Researcher: An arginine juts from a helix of our target, a bacterial AraC family transcriptional regulator, beside a patch of leucine, methionine and phenylalanine side chains.

The target is MEGSNTYRIREAIEQIIHHYDKPLRIEELAEVASMSVSSFHRNFKEVTAMSPLQFQKLLRLQEARRLLLSESADAADVAFRIGYERASQFSREYSRMFGSPPRADIKRLKENFHFE

The starting nanobody is EVQLVESGGGLVQPGGSLRLSCAASGFTFGISFMSWVRQAPGKGLEWVSYITDNSSWTNYADSVKGRFTISRDNSKNTLYLQMNSLRAEDTASYYCARLDPREGLFKVWGQGTLVTVSS

Modelled complex:
């Protein structure tokens, strides 16, 4: 009887990944996982070691870095594309995760790695 | 293309330690977020740990917190998992994975490395 809760959490993970730029709808994610909301939170953290919000933030900021590296988009435009309502919040959370503001981080990366 | 090769598994007694390695190629490892996942015999994949590209943020499943340490060496394109105080329930095949929006946590690229904890 393989992984009924793990399999159900995988379904919710896939939904977060495909819609990472949209607000989280916990009730919808719990329904996808066939769980109550409280069970969903508990099982999601057991499987992923993160809350659904932490997981989304990780995905959003990783995608933001990729977009900034591969395009000439300014940081405010990237922030809105990945789902932030305020560029200032994006910059703070980016800095907390990566250790530098978006532009400084991208400059450092382009100096240390080859990108197209 | 993407290649991830896990190693370092083996048979160990409860309370023992092992260090797993994951050699990466085919992508820019130094900007990639990485994770370890495991699959116990007859069970589904379980997410174990993750680490950001610069190691500034790490996290662990509750079942391994305090016993396992994820780390990376970007100069060698290698991800590590130090496993201490091993228990029978840690018996599993261990896989490394990229954390990428298009791939998800559970995409397995390599064959994994088997860890067996048996008294």
């Amino acid at each position: 009887m393989e992984g009924s809760n793990t399999y159900r959490i995988r379904e919710a993970i896939e939904q977060i990944i495909h819609h990472y730029d949209k607000p989280l709808r916990i009730e919808e994610l719990a329904e996808v996982a066939s769980m109550s909301v409280s069970s969903f939170h508990r099982n999601f953290k057991e499987v992923t070691a993160m809350s659904p919000l932490q997981f989304q933030k990780l995905l959003r900021l990783q995608e933001a870095r990729r977009l900034l590296l591969s395009e000439s988009a300014d940081a405010a435009d990237v922030a809105f594309r990945i789902g932030y309502e305020r560029a200032s919040q994006f910059s703070r959370e980016y800095s907390r995760m990566f250790g530098s503001p978006p532009r400084a981080d991208i400059k450092r990366l382009k100096e240390n790695f080859h990108f197209e | 293309e993407v290649q991830l090769v896990e190693s370092g598994g083996g048979l160990v007694q409860p309370g023992g330690s092992l260090r797993l390695s994951c050699a990466a190629s085919g992508f820019t490892f130094g900007i990639s977020f990485m994770s370890w996942v495991r699959q116990a015999p007859g069970k589904g994949l379980e997410w174990v740990s993750y680490i950001t590209d610069n190691s500034s943020w790490t996290n662990y499943a509750d079942s391994v917190k305090g016993r396992f340490t994820i780390s990376r060496d970007n100069s060698k394109n290698t991800l590590y998992l130090q496993m201490n105080s091993l228990r029978a329930e840690d018996t599993a095949s261990y896989y490394c994975a990229r954390l990428d929006p298009r791939e998800g946590l559970f995409k397995v690229w390599g064959q994994g490395t088997l860890v067996t904890v048996s008294s």

Modeller: That arginine is target R65. We number each chain sequentially, with no antibody scheme. Structures and outcomes here are all computed, with each change judged from a predicted interface rather than a measurement. Every mutant is compared with the template, the best design so far.

Researcher: Take F33→L/L99→E. Binder F33, in CDR1, lies against target L58, Q62, M97 and F98. Binder L99, in CDR3, touches L58, and its backbone hydrogen-bonds to Q62.

Modeller: The mutant comes out far behind in the prediction, with no reliable docking. Losing the ring or putting a charge beside a leucine could each be responsible.

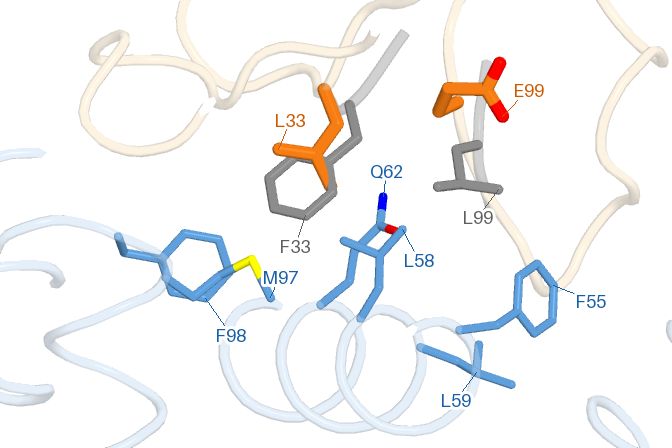
F33→L/L99→E near target L58, Q62, M97 and F98, with old side chains gray, new ones orange and target residues blue. Only one of the repeated predictions is pictured each time, with dashes for its possible hydrogen bonds; the text counts only contacts that most of the models share.

Researcher: What about N54→L in CDR2? The asparagine hydrogen-bonds to the backbone of target F98.

Modeller: Predicted affinity is about the same, so the template stays. Leucine rests against target R108, which may offset the lost bond.

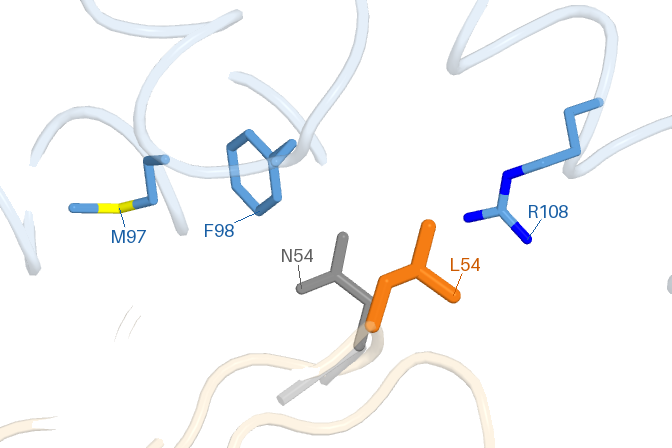
N54→L with target M97, F98 and R108.

Researcher: Its neighbour D53 forms a salt bridge with target R65. How does D53→T fare?

Modeller: Far behind in the prediction, and without a dependable pose. Threonine is neutral, so the likely cost is the lost charge pairing.

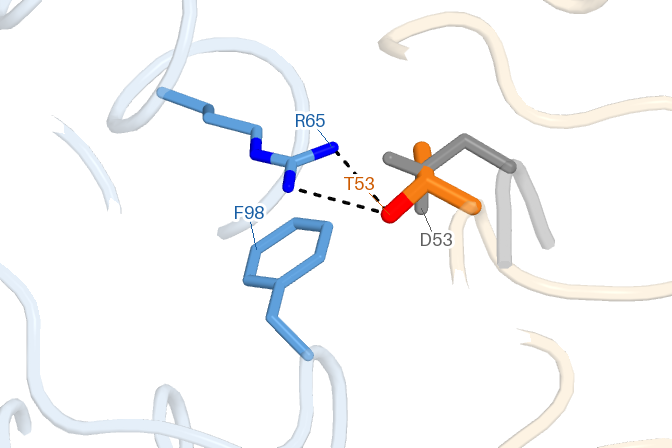
D53→T with target R65 and F98.

Researcher: In CDR3, F106 leans on target R10 and V47. And F106→V?

Modeller: It comes out roughly level and isn't adopted. Valine makes no lasting contact with the target, which suggests the ring contributes little here.

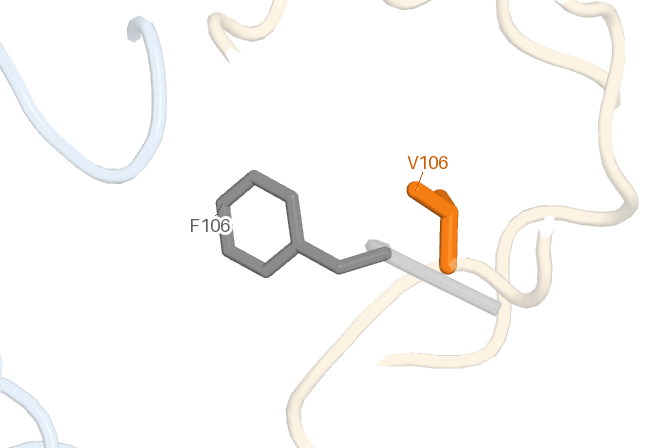
F106→V, with the old binder laid onto the new pose and no target residue near enough to draw.

Researcher: W57, in CDR2, only grazes target R96 and M97. What does W57→Y do?

Modeller: Predicted affinity hardly moves, and we keep tryptophan. Tyrosine still brushes M97. Elsewhere, binder D100 gains a salt bridge to target R66, while binder W47 leaves target A49. With so light a contact, either ring seems to serve.

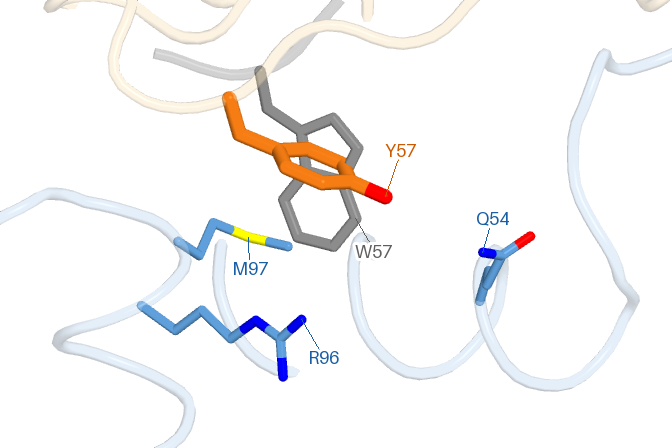
W57→Y with target Q54, R96 and M97.

Researcher: T52, also in CDR2, has no consistent contact with the target. What happens with T52→D?

Modeller: Predicted affinity is much lower, and no convincing complex forms. There was no contact to lose, so perhaps a carboxylate is costly to bury near the hydrophobic patch, or it disturbs the loop.

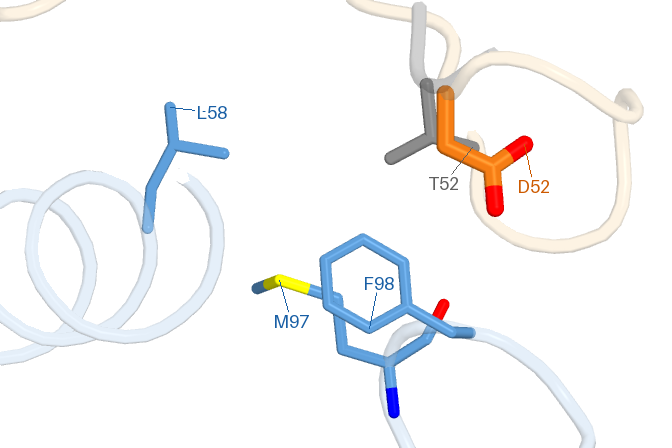
T52→D with target L58, M97 and F98.

Researcher: Consider D53→H/L99→E, replacing the partner of target R65 and the leucine that touches target L58.

Modeller: This pair falls far behind in the prediction, with no trustworthy pose. Histidine can't supply the negative charge, and glutamate again sits by a greasy surface, but their effects can't be separated.

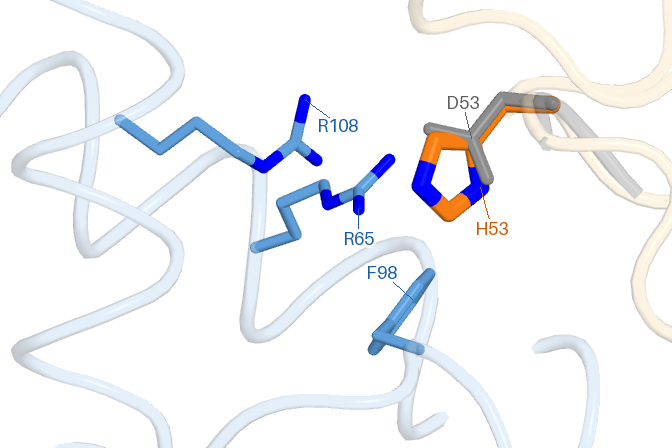
D53→H near target R65, F98 and R108, with the mutant laid onto the earlier design's pose.

Researcher: And N59→I/L99→V? N59, in CDR2, touches target A49 and hydrogen-bonds to its backbone. L99 has those contacts with L58 and Q62.

Modeller: The mutant comes out far ahead in the prediction and becomes the template. I59 lies against target A49 and M50, and V99 keeps the backbone bond to Q62 but leaves L58. Binder Y50 gains a hydrogen bond to the backbone of target T48, and binder D62 a salt bridge to target K45, while binder W47 loses A49 and M50. The nanobody may settle into a better fit, though neither change can be credited alone.

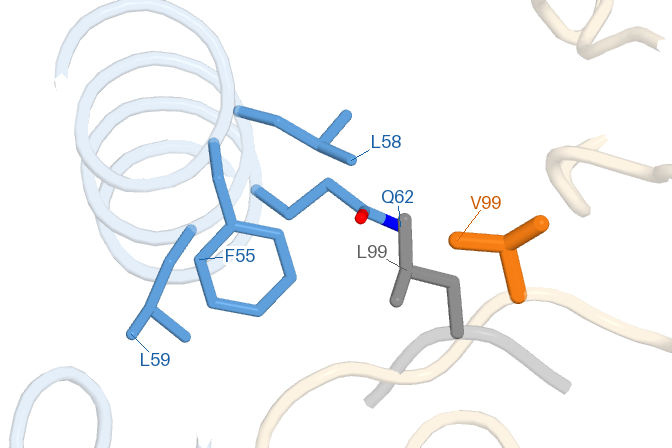
L99→V with target F55, L58, L59 and Q62.

Researcher: How about W57→V/R102→Y? W57 now rests on target M97. R102, in CDR3, bridges to target E63 but sits near the like charge of R66.

Modeller: Predicted affinity drops sharply, and the docking is uncertain. Any relief from repulsion seems outweighed by losing the large ring, the salt bridge or both.

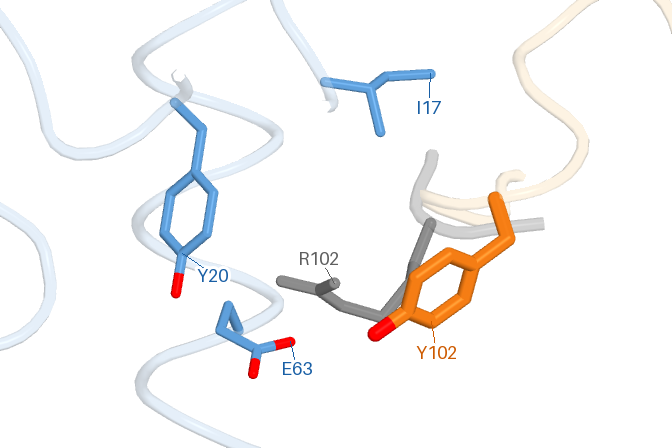
R102→Y near target I17, Y20 and E63, with the mutant laid onto the earlier design's pose.

Researcher: What does W57→Y do on this template, where the tryptophan lies against M97?

Modeller: This time it comes out far behind in the prediction. Tyrosine still contacts M97, and binder F106 loses target I13, which hardly explains so large a drop. Tryptophan may matter more once it is closely packed. A change tolerated on one template can be costly on another.

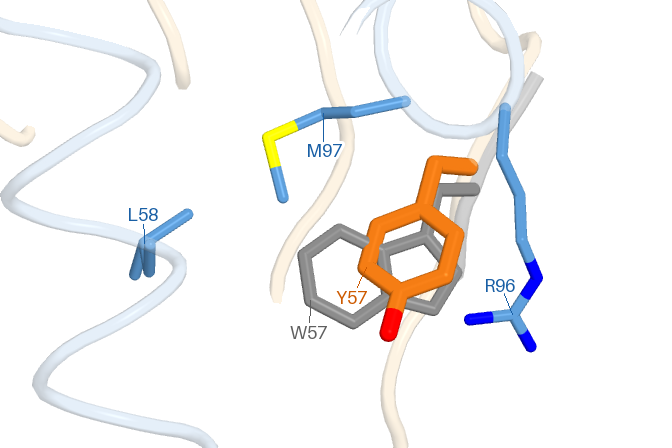
W57→Y with target L58, R96 and M97.

Researcher: Now I59→N/E103→Y. I59 covers target A49 and M50, while E103, in CDR3, has no stable partner on the target.

Modeller: Predicted affinity is far lower, with no settled pose. The cause could be lost packing at 59, or the new bulk and missing charge at 103.

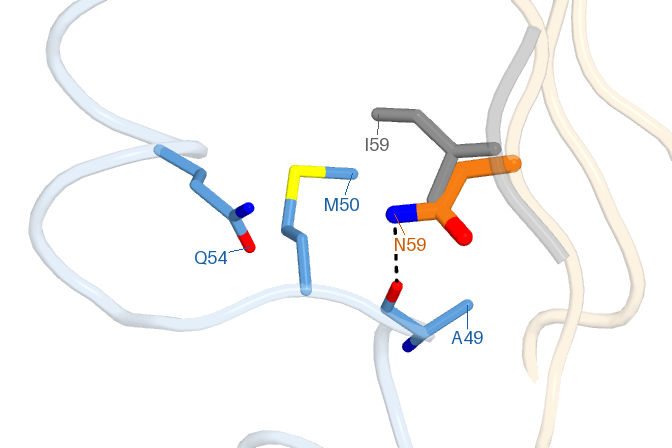
I59→N with target A49, M50 and Q54.

Researcher: P101, in CDR3, sits against target L58, L59 and Q62. What of P101→I?

Modeller: It comes out ahead in the prediction, and we carry it forward. Isoleucine concentrates its contact on L59, so the gain isn't from touching more residues. A branched hydrophobic side chain may fit that leucine better, or the loop may relax without proline.

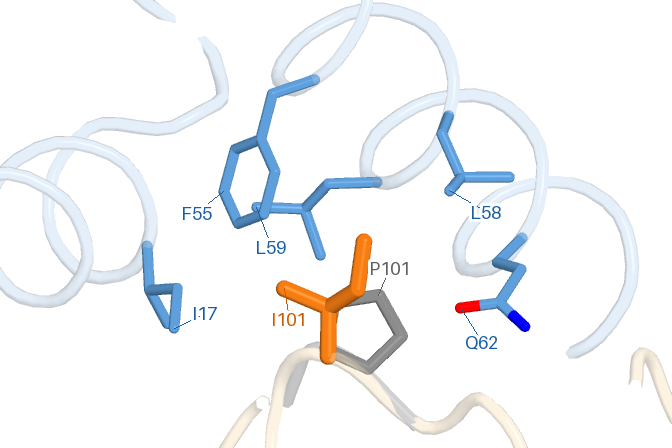
P101→I with target I17, F55, L58, L59 and Q62.

Researcher: Take D53→Q/S56→G in CDR2. D53 now bridges to both target R65 and R108, and S56 hydrogen-bonds to the backbone of target M97.

Modeller: Predicted affinity is much lower, and the binder has no reliable placement. Glycine removes a hydroxyl and may loosen the loop, so the blame could be shared. Still, every mutant that removes the charge at 53 falls far behind.

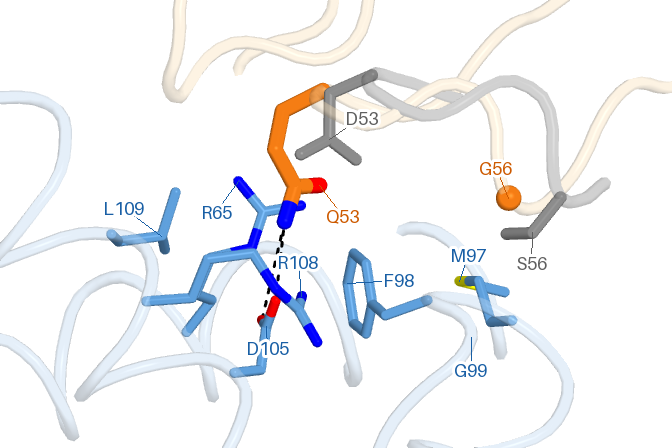
D53→Q/S56→G with target R65, M97, F98 and R108.

Researcher: T52 now just brushes target M97. How does T52→S fare?

Modeller: Predicted affinity is higher, making this the template. Serine touches M97 just as lightly, and binder V99 loses its backbone bond to target Q62, so the contacts don't explain the gain. Together with the aspartate result, it suggests a tight spot suited to something small and neutral.

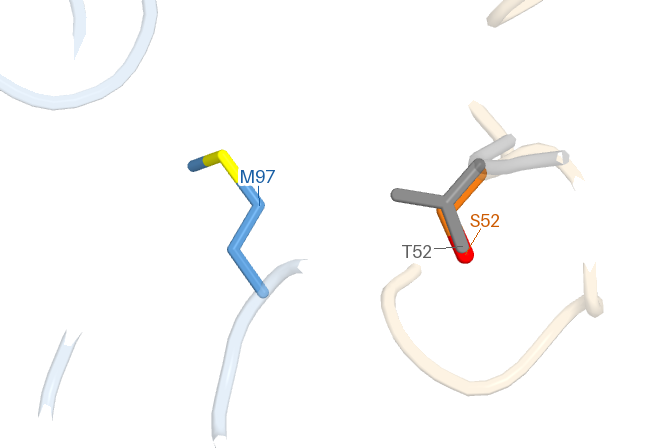
T52→S with target M97.

Researcher: What about I59→N alone? The isoleucine currently touches target A49.

Modeller: The prediction is about even, and isoleucine stays. Asparagine skims target A49 and M50, and V99 regains its bond to Q62. This hints that L99→V drove the earlier gain and E103→Y the earlier loss, although the template has changed since.

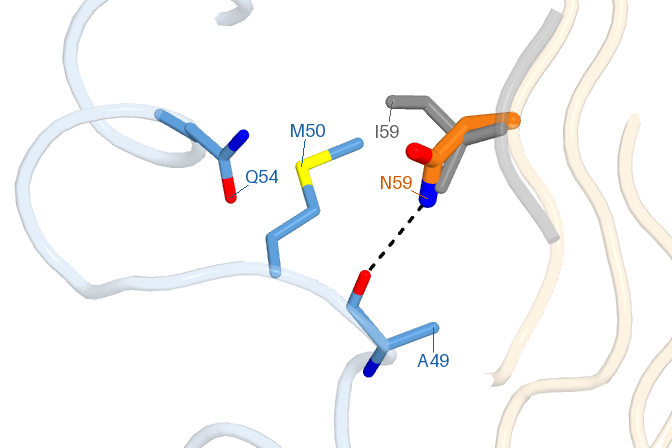
I59→N with target A49, M50 and Q54.

Researcher: And F33→M? The ring still meets target L58, Q62, M97 and F98.

Modeller: It comes out far behind in the prediction. Methionine keeps L58, Q62 and M97 but loses F98, and the return of V99's bond to Q62 doesn't compensate. A flat aromatic ring probably fills this patch better than an aliphatic side chain, consistent with the mutant carrying leucine there.

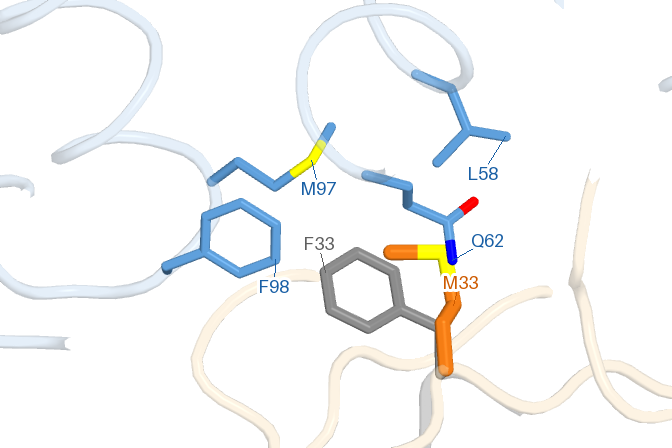
F33→M with target L58, Q62, M97 and F98.

Researcher: Which design is best overall?

Modeller: The one carrying T52→S/N59→I/L99→V/P101→I. Its predicted affinity is far higher than the start's, and its interface is modelled with confidence.

Its sequence is EVQLVESGGGLVQPGGSLRLSCAASGFTFGISFMSWVRQAPGKGLEWVSYISDNSSWTIYADSVKGRFTISRDNSKNTLYLQMNSLRAEDTASYYCARVDIREGLFKVWGQGTLVTVSS

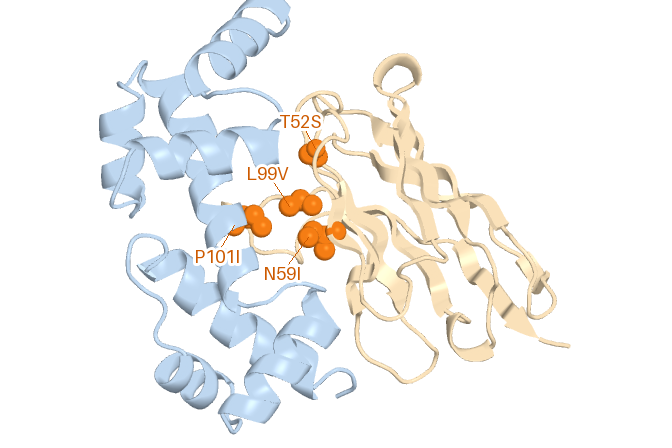
The whole final complex, with the target pale blue, the binder pale orange and side chains that differ from the start as orange spheres.

Researcher: So what does this target want from a binder?

Modeller: The predictions favor phenylalanine at binder 33, against target L58, Q62, M97 and F98, and aspartate at 53, facing target R65 and R108. Around those, they favor tryptophan at 57 over target L58 and M97, isoleucine at 101 against target L59, and a small, neutral serine at 52. Valine at 99 probably helps, though it is never tested alone. Binder positions 54, 59 and 106 look more forgiving, on the templates tried.

They argue against removing the charge at 53, giving up the ring at 33, shrinking 57 once it is closely packed, or putting an acid at 52. Glutamate at 99 is also suspect, though it only appears alongside other changes.